# Designing a nanobody against the regulatory protein ArsR

The target is the bacterial regulatory protein ArsR.

Target sequence: MQNPAPENLDLILAALGDPARRRAVEFLKDGPRRAGEIAEAAGMSGPAMSRHLRVLRKTRLITEERVEEDARIKLYRLERAPFEALSGWLEEVSAFWGDSLQALKAHAESVVREEKGAGKSPPVRAARRSGP

Starting nanobody, numbered sequentially along the chain: QVQLQESGGGLVQAGGSLRLSCAASGSISSMLAMDWDRQAPGKQRELVATITSDGSTNYADSVKGRFTISRDNAKNTVYLQMNSLKPEDTAVYYCNALELSSGYDEKEYWGQGTQVTVSS

Predicted starting complex, target first:
């Protein structure tokens, strides 16, 4: 098991590893749906889709709610937090490539400005950016 | 290959309590989630309670406040404490586990089920 992946990311990645589950998520972006609606949209049988919806629910990517007028009807809705967590992780990982070069450039420019300012003010230690 | 065995079902009077156990033949510490589901005669199977690897729990609205899921990794066992039982809780209760194997292939394990009958 590779560190430092959080346990929540493991659940999210397990859930999204299957194309049918990714397709189910796509249909749920526009609002709550019944299992049969999701199955039909994904071209799957009801039982097959129900197994995928269980995995999505167990991994907390979706929640179920009941229709107020008929509690026997279950609707499935996306949870936002897992997708925000995944997005944050992807941004963190990808920052080393193109965006990391921009961050490095901005840092280098900030250090240069501090050095020039030191000629007119008391010297700002190089640790201004790395602390006192 | 993990096998799940439920126990603790039976006949109980309304208002009573029952504790279900789900013993696993292998380690449960690696399971991403473990559940209790139930199926009443003529009805679809429904998710009752879930405990995830980080210890978070979730419950069906119909059992919130009455049922508690817990796990004991040292004993490889998951429990469902059922209090304030109602006749509508009558069902076969199934244990389920979701495991992420190498390469993110998931495996799902089901127990055989244990009958819970709540009389009025």
């Amino acid at each position: 098991m590779q560190n430092p992946a959080p346990e929540n990311l493991d659940l999210i990645l397990a859930a999204l590893g299957d194309p049918a589950r990714r397709r189910a998520v796509e249909f749920l972006k526009d609002g709550p749906r019944r299992a049969g609606e999701i199955a039909e949209a994904a071209g799957m049988s009801g039982p097959a889709m129900s197994r995928h919806l269980r995995v999505l629910r167990k991994t907390r990517l979706i929640t179920e709610e009941r229709v107020e007028e008929d509690a026997r009807i279950k609707l499935y809705r996306l949870e936002r937090a897992p997708f925000e967590a995944l997005s944050g992780w992807l941004e963190e990982v990808s920052a080393f490539w193109g965006d990391s070069l921009q961050a490095l450039k901005a840092h280098a420019e900030s250090v240069v400005r501090e050095e020039k300012g030191a000629g007119k003010s008391p010297p700002v230690r190089a640790a201004r950016r790395s602390g006192p | 290959q993990v096998q799940l065995q439920e126990s603790g079902g039976g006949l109980v009077q309304a208002g009573g309590s029952l504790r279900l156990s789900c013993a696993a033949s292998g380690s449960i510490s690696s399971m991403l989630a473990m559940d209790w589901d139930r199926q009443a005669p003529g009805k679809q199977r429904e998710l009752v309670a879930t405990i995830t690897s980080d210890g978070s729990t979730n419950y069906a609205d119909s059992v919130k406040g009455r049922f508690t899921i817990s796990r004991d990794n040292a004993k490889n066992t998951v429990y469902l404490q059922m209090n304030s039982l109602k006749p509508e809780d009558t069902a076969v209760y199934y244990c389920n586990a979701l495991e992420l194997s190498s390469g993110y292939d998931e495996k799902e394990y089901w127990g055989q089920g244990t009958q819970v009958t709540v009389s009025s």

All structures and binding effects described here are predicted by computation, and none has been measured in the laboratory.

Trial 1. The starting nanobody is the first incumbent, the best design so far, and the mutation Ser56Thr in its CDR2 loop leaves predicted binding about the same. Ser56 only grazes the target's Arg60, whereas threonine, with its extra methyl group, rests against it. The closer fit brings no clear benefit, so serine stays.

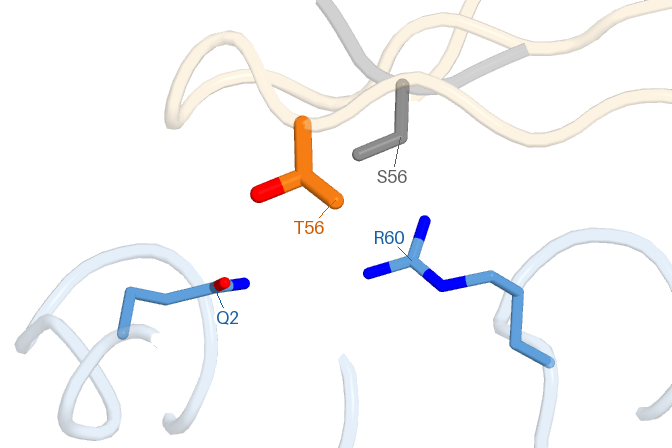
Ser56Thr beside target Gln2 and Arg60, with the old side chain in gray, the new one in orange and the target's residues in blue. Each close-up shows one of several predicted models, with close polar atoms joined by dashes; the description keeps to bonds found in a majority of the models.

Trial 2. With Glu108Tyr, in CDR3, computed binding goes down. The glutamate forms salt bridges with Arg54 and Lys58, one turn apart on a target helix, while the tyrosine variant cannot be placed on ArsR with confidence. A bulky, uncharged ring probably fails to make up for those interactions, and the mutation is dropped.

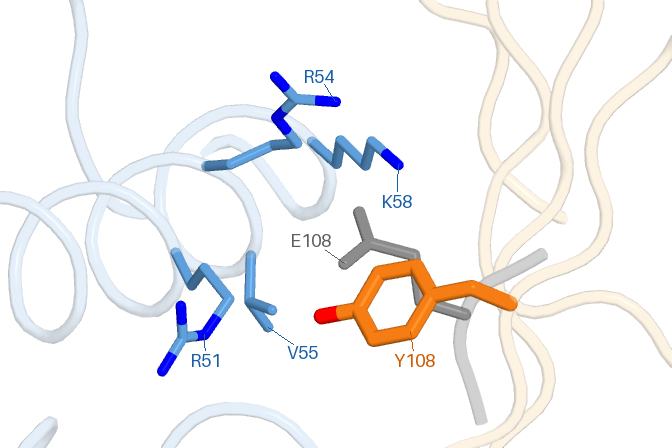
Glu108Tyr with target Arg51, Arg54, Val55 and Lys58.

Trial 3. Leu98Thr, also in CDR3, weakens the modelled interaction. Leucine makes a hydrophobic contact with the target's Val55. Threonine is shorter and more polar, so it may cover the valine poorly, although there is no reliable model of the variant complex to confirm this. The incumbent keeps its leucine.

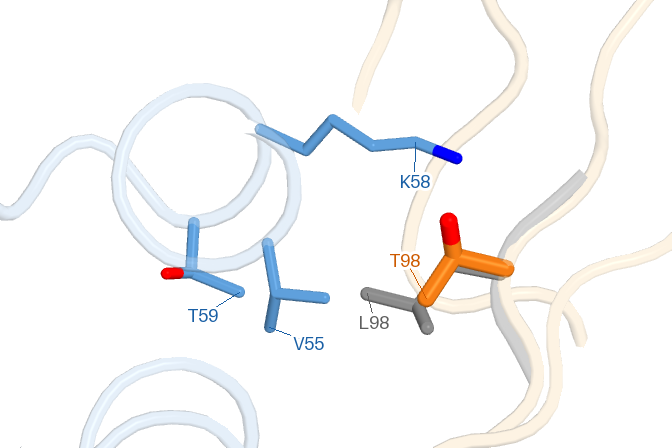
Leu98Thr, laid onto the incumbent's pose, near target Val55, Lys58 and Thr59.

Trial 4. Ala33Ser, in CDR1, makes little difference to predicted affinity. The alanine lies against the target's Lys58, and serine keeps only a glancing contact with it. The position appears to tolerate either small side chain, and alanine is retained.

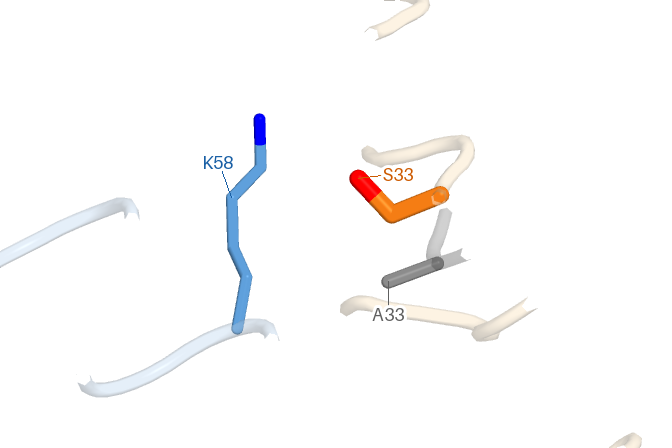
Ala33Ser next to target Lys58.

Trial 5. After Leu32Tyr, in CDR1, predicted binding is weaker. Leucine sits against Leu11 and Ala14, a nonpolar patch on a helix near the target's amino terminus. With tyrosine, no convincing arrangement of the complex emerges. Its longer, rigid side chain and polar tip may be hard to accommodate on that patch, and the incumbent stands.

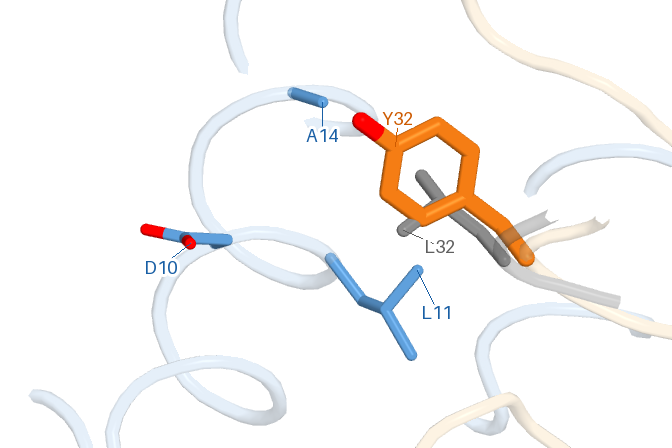
Leu32Tyr with target Asp10, Leu11 and Ala14.

Trial 6. Glu108His leaves computed binding essentially level. The salt bridges to target Arg54 and Lys58 give way to a hydrogen bond from the histidine to target Arg51, and the nanobody's Ser53 gains a hydrogen bond to target Asn8. These new bonds may offset the loss, which suggests that a negative charge is not indispensable at position 108. With no net gain, glutamate stays.

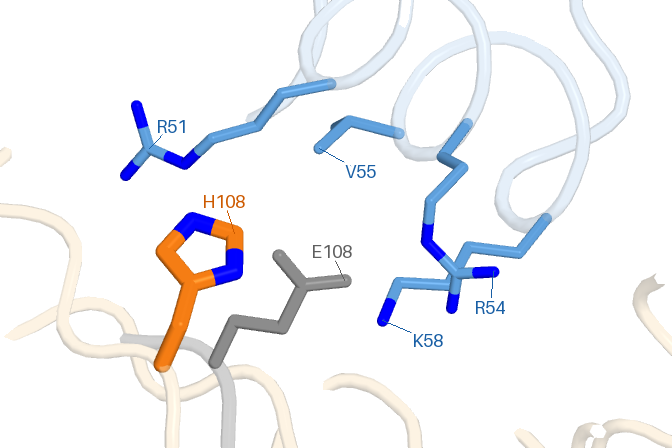
Glu108His with target Arg51, Arg54, Val55 and Lys58.

Trial 7. Glu99Arg, a charge reversal in CDR3, increases predicted affinity. Neither side chain makes a lasting contact with ArsR, so the contacts do not explain the gain. An indirect effect on the loop's shape or on overall electrostatics is possible. The Arg99 variant becomes the incumbent.

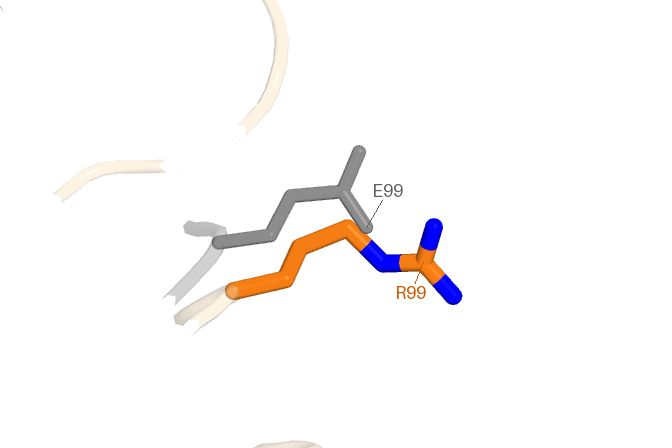
Glu99Arg, with no target residue near enough to be drawn.

Trial 8. Ser56Thr, now made on the incumbent carrying Arg99, again has no appreciable effect on the modelled interaction. As before, a faint contact with the target's Arg60 becomes closer packing. The repeat suggests that this added contact is worth little, and the mutation is not kept.

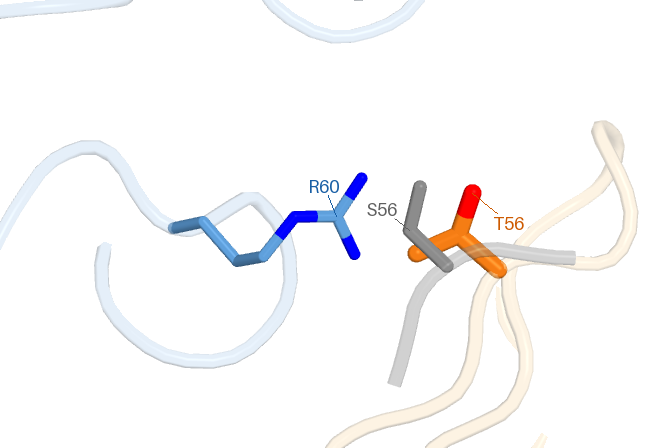
Ser56Thr next to target Arg60.

Trial 9. Leu98His lowers computed binding. The incumbent's leucine lies against target Val55, but the histidine variant has no well-defined placement on ArsR. Threonine is smaller than leucine and histidine is not, so their shared polarity is a likelier common cause than lost bulk alone. Leucine remains.

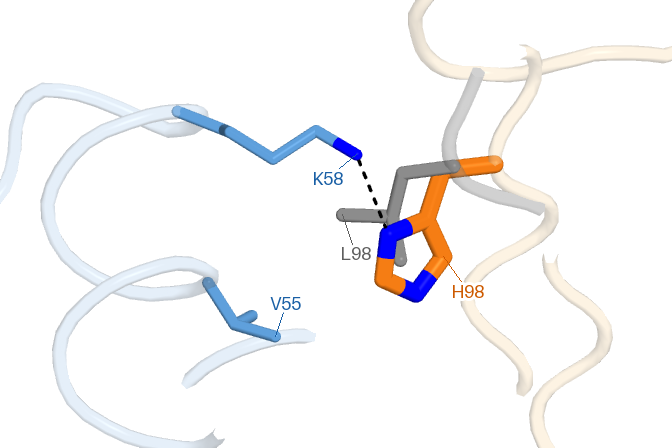
Leu98His beside target Val55 and Lys58.

Trial 10. With Glu108Gln, predicted affinity decreases. Glutamine has nearly the shape of glutamate but lacks the charge for salt bridges to target Arg54 and Lys58, and the geometry of the variant complex is uncertain. The charge therefore seems useful, and costly to remove unless other bonds compensate, as they may with histidine. The incumbent is unchanged.

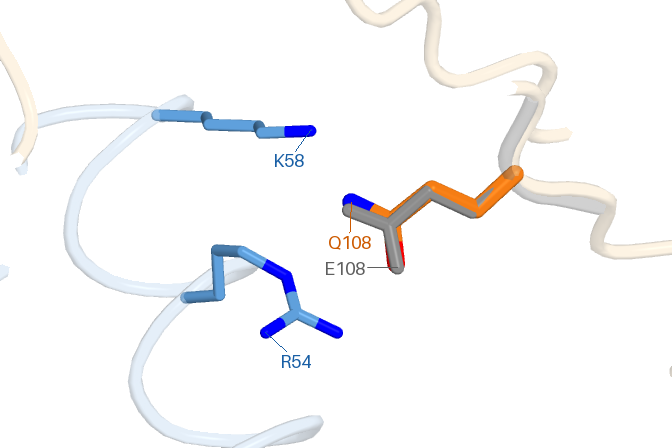
Glu108Gln, laid onto the incumbent's pose, with target Arg54 and Lys58.

Trial 11. Thr50Ile, in CDR2, leaves predicted binding much as it was. Both side chains are branched at the beta carbon, and both lie against the target's Lys58. Exchanging the hydroxyl for more hydrocarbon apparently adds little to that contact, so threonine is kept.

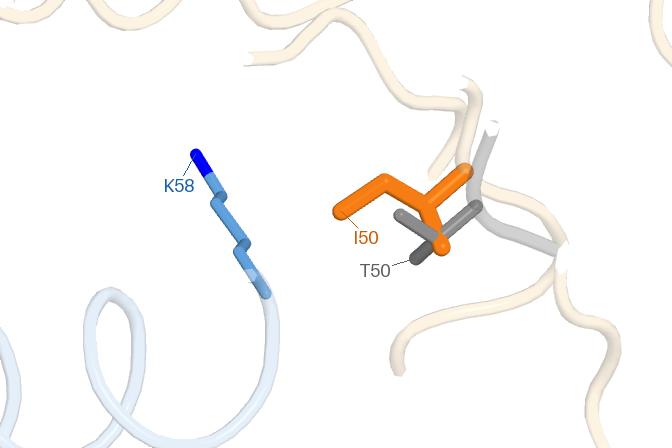
Thr50Ile next to target Lys58.

Trial 12. Leu100Ile, in CDR3, makes the modelled interaction stronger. The residue touches the target's Ala14 both before and after, so no new partner accounts for the gain. Isoleucine has the same size and nonpolar character as leucine but branches closer to the backbone, which may fit the helix surface better or steady the loop. Ile100 joins Arg99 in the incumbent.

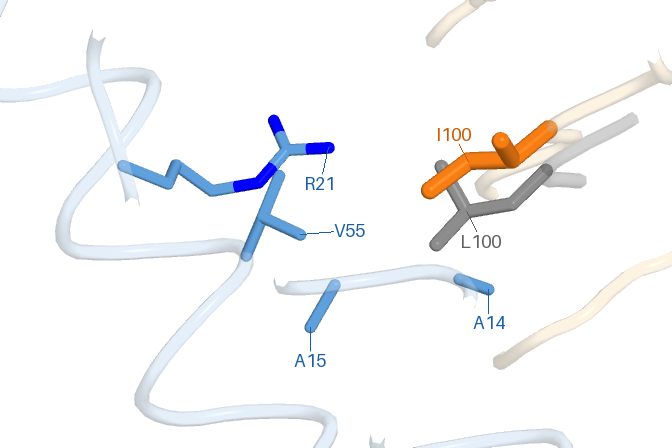
Leu100Ile among target Ala14, Ala15, Arg21 and Val55.

Trial 13. When Asp54Arg is made in the nanobody's CDR2, computed binding goes down. Aspartate rests against target Asn8, whereas arginine only brushes target Asp10 and forms no salt bridge with it. Elsewhere, nanobody Asp35 gains packing against target Lys58 but loses its salt bridge to the target's Arg54, and nanobody Leu32 loses contact with target Thr59. The reversal seems to disturb the wider interface without gaining a charge pair in return, and it is discarded.

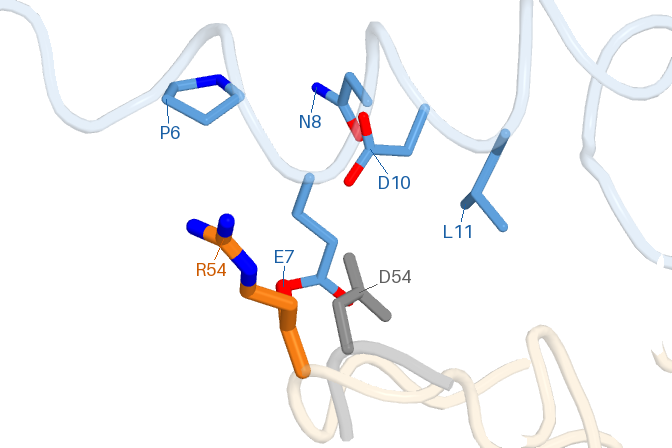
Asp54Arg near target Pro6, Glu7, Asn8, Asp10 and Leu11.

Trial 14. Thr52Trp, in CDR2, produces a large increase in predicted affinity. Threonine touches target Leu11, while tryptophan instead hydrogen-bonds to the backbone of target Lys58 and lies against Arg60, in the loop just past that helix. An indole suits such a site, offering both an NH donor and a broad face for an arginine to rest on. The whole nanobody also shifts. Its Leu32 leaves target Ala14 and meets Lys58, and its Asp35 and Asp37 lose their salt bridges to target Arg54. In exchange, Asp35 pairs with target Arg57, and framework Glu46 with target Arg66. The gain may come from this rearrangement as well as from the ring's own contacts. Trp52 is carried forward with Arg99 and Ile100.

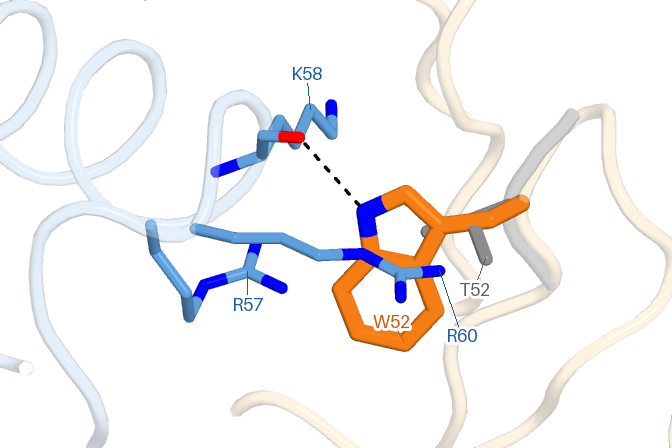
Thr52Trp, with the old nanobody laid onto the new pose, beside target Arg57, Lys58 and Arg60.

Trial 15. With Ile100Gln, predicted binding is far weaker. In the shifted complex, isoleucine covers both Leu11 and Ala14 of the target, while the glutamine variant yields no trustworthy binding geometry. Those target side chains offer an amide no hydrogen-bonding partner, so the steep fall probably reflects the loss of an important hydrophobic contact. Isoleucine stays.

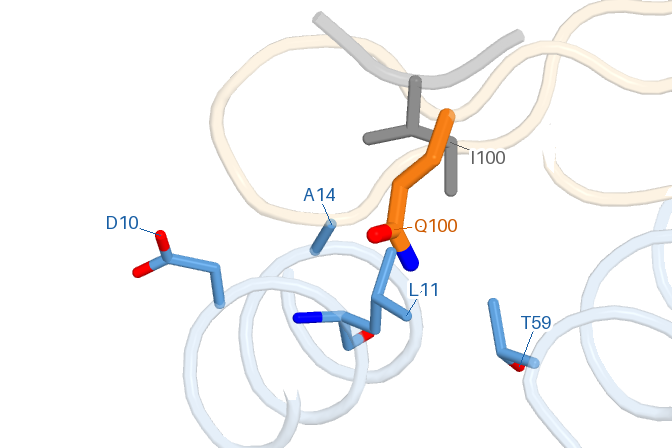
Ile100Gln, laid onto the incumbent's pose, with target Asp10, Leu11, Ala14 and Thr59.

Trial 16. Leu98Ile holds computed binding roughly steady. Isoleucine preserves leucine's contacts with target Val55 and Lys58 and also reaches Arg54, while nanobody Ala33 gains a backbone hydrogen bond to target Lys58. Set beside threonine and histidine, this result suggests that position 98 needs a sizeable aliphatic side chain, with either branching acceptable. The incumbent retains leucine.

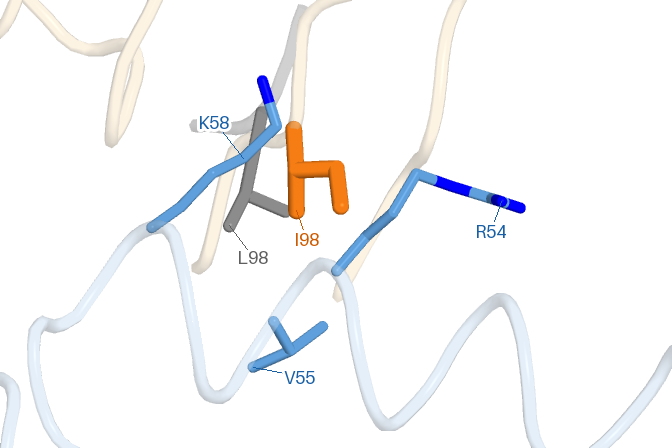
Leu98Ile with target Arg54, Val55 and Lys58.

Trial 17. Trp52Glu decreases predicted affinity. Glutamate could in principle pair with the target's Arg60, but it hardly reaches that residue, and tryptophan's hydrogen bond to the target backbone at Lys58 is gone. Although nanobody Ala33 gains a backbone hydrogen bond to that lysine, Leu32 parts from target Thr59, Thr50 loses its hydrogen bond to target Arg57, and Asp54 loses its salt bridge to target Arg60. Tryptophan thus appears to help hold its neighbors in place, and it is kept.

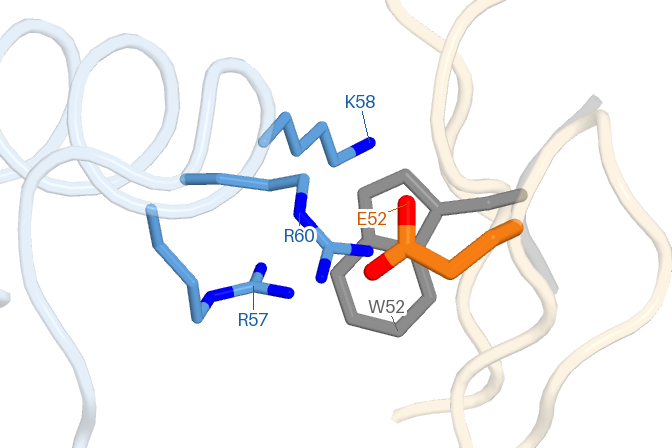
Trp52Glu beside target Arg57, Lys58 and Arg60.

Trial 18. With Trp52His, the modelled interaction gets weaker. Histidine lies against target Lys58 and Arg60 and hydrogen-bonds to the arginine, but it lacks tryptophan's bond to the Lys58 backbone. An aromatic ring alone seems insufficient, perhaps because the larger surface of the indole and the position of its NH both matter. The incumbent stands.

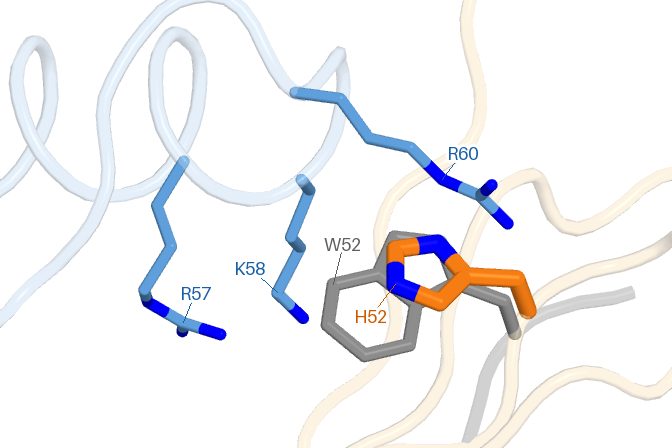
Trp52His beside target Arg57, Lys58 and Arg60.

The best design overall is the incumbent from trial 14, Thr52Trp + Glu99Arg + Leu100Ile. Its predicted binding is much stronger than that of the starting nanobody, though its interface is modelled with only moderate confidence.

Final sequence: QVQLQESGGGLVQAGGSLRLSCAASGSISSMLAMDWDRQAPGKQRELVATIWSDGSTNYADSVKGRFTISRDNAKNTVYLQMNSLKPEDTAVYYCNALRISSGYDEKEYWGQGTQVTVSS

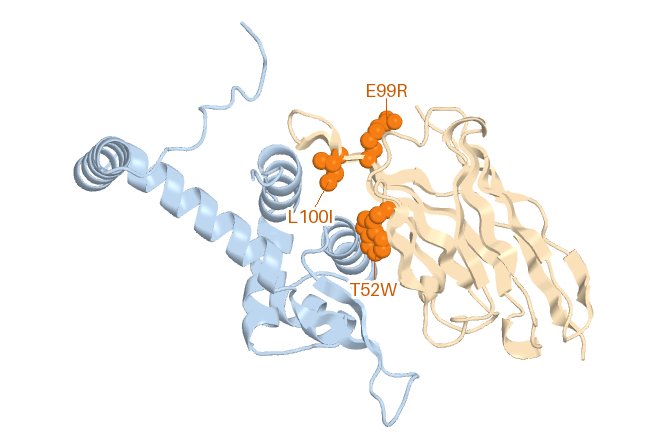
The whole final complex, with ArsR in pale blue, the nanobody in pale orange and the side chains of Trp52, Arg99 and Ile100 as orange spheres.

Against ArsR, the predictions favor a binder that combines a large aromatic anchor, aliphatic packing and acidic partners for the target's basic residues. Of the side chains tried at nanobody position 52, tryptophan is the preferred anchor, resting on target Arg60 and bonding to the Lys58 backbone. The aliphatic contacts come from Ile100 on target Leu11 and Ala14, leucine or isoleucine at 98 on target Val55 and Lys58, and Leu32 on target Leu11, Lys58 and Thr59. Arginine is favored over glutamate at nanobody position 99, for reasons the contacts do not reveal.

Around this core, the final model pairs nanobody Glu108 with target Arg51 and Arg54, and nanobody Asp54 with target Arg60. The nanobody's Asp35, Glu46 and Glu106 form further salt bridges, though no mutation tests their worth. The predictions argue against polar replacements at 98 and 100, tyrosine at 32, arginine at 54, and trading Trp52 for glutamate or histidine. At 108 they favor glutamate over glutamine or tyrosine, with histidine tolerated, while the modest changes tried at 33, 50 and 56, all before the pose shifted, make little difference.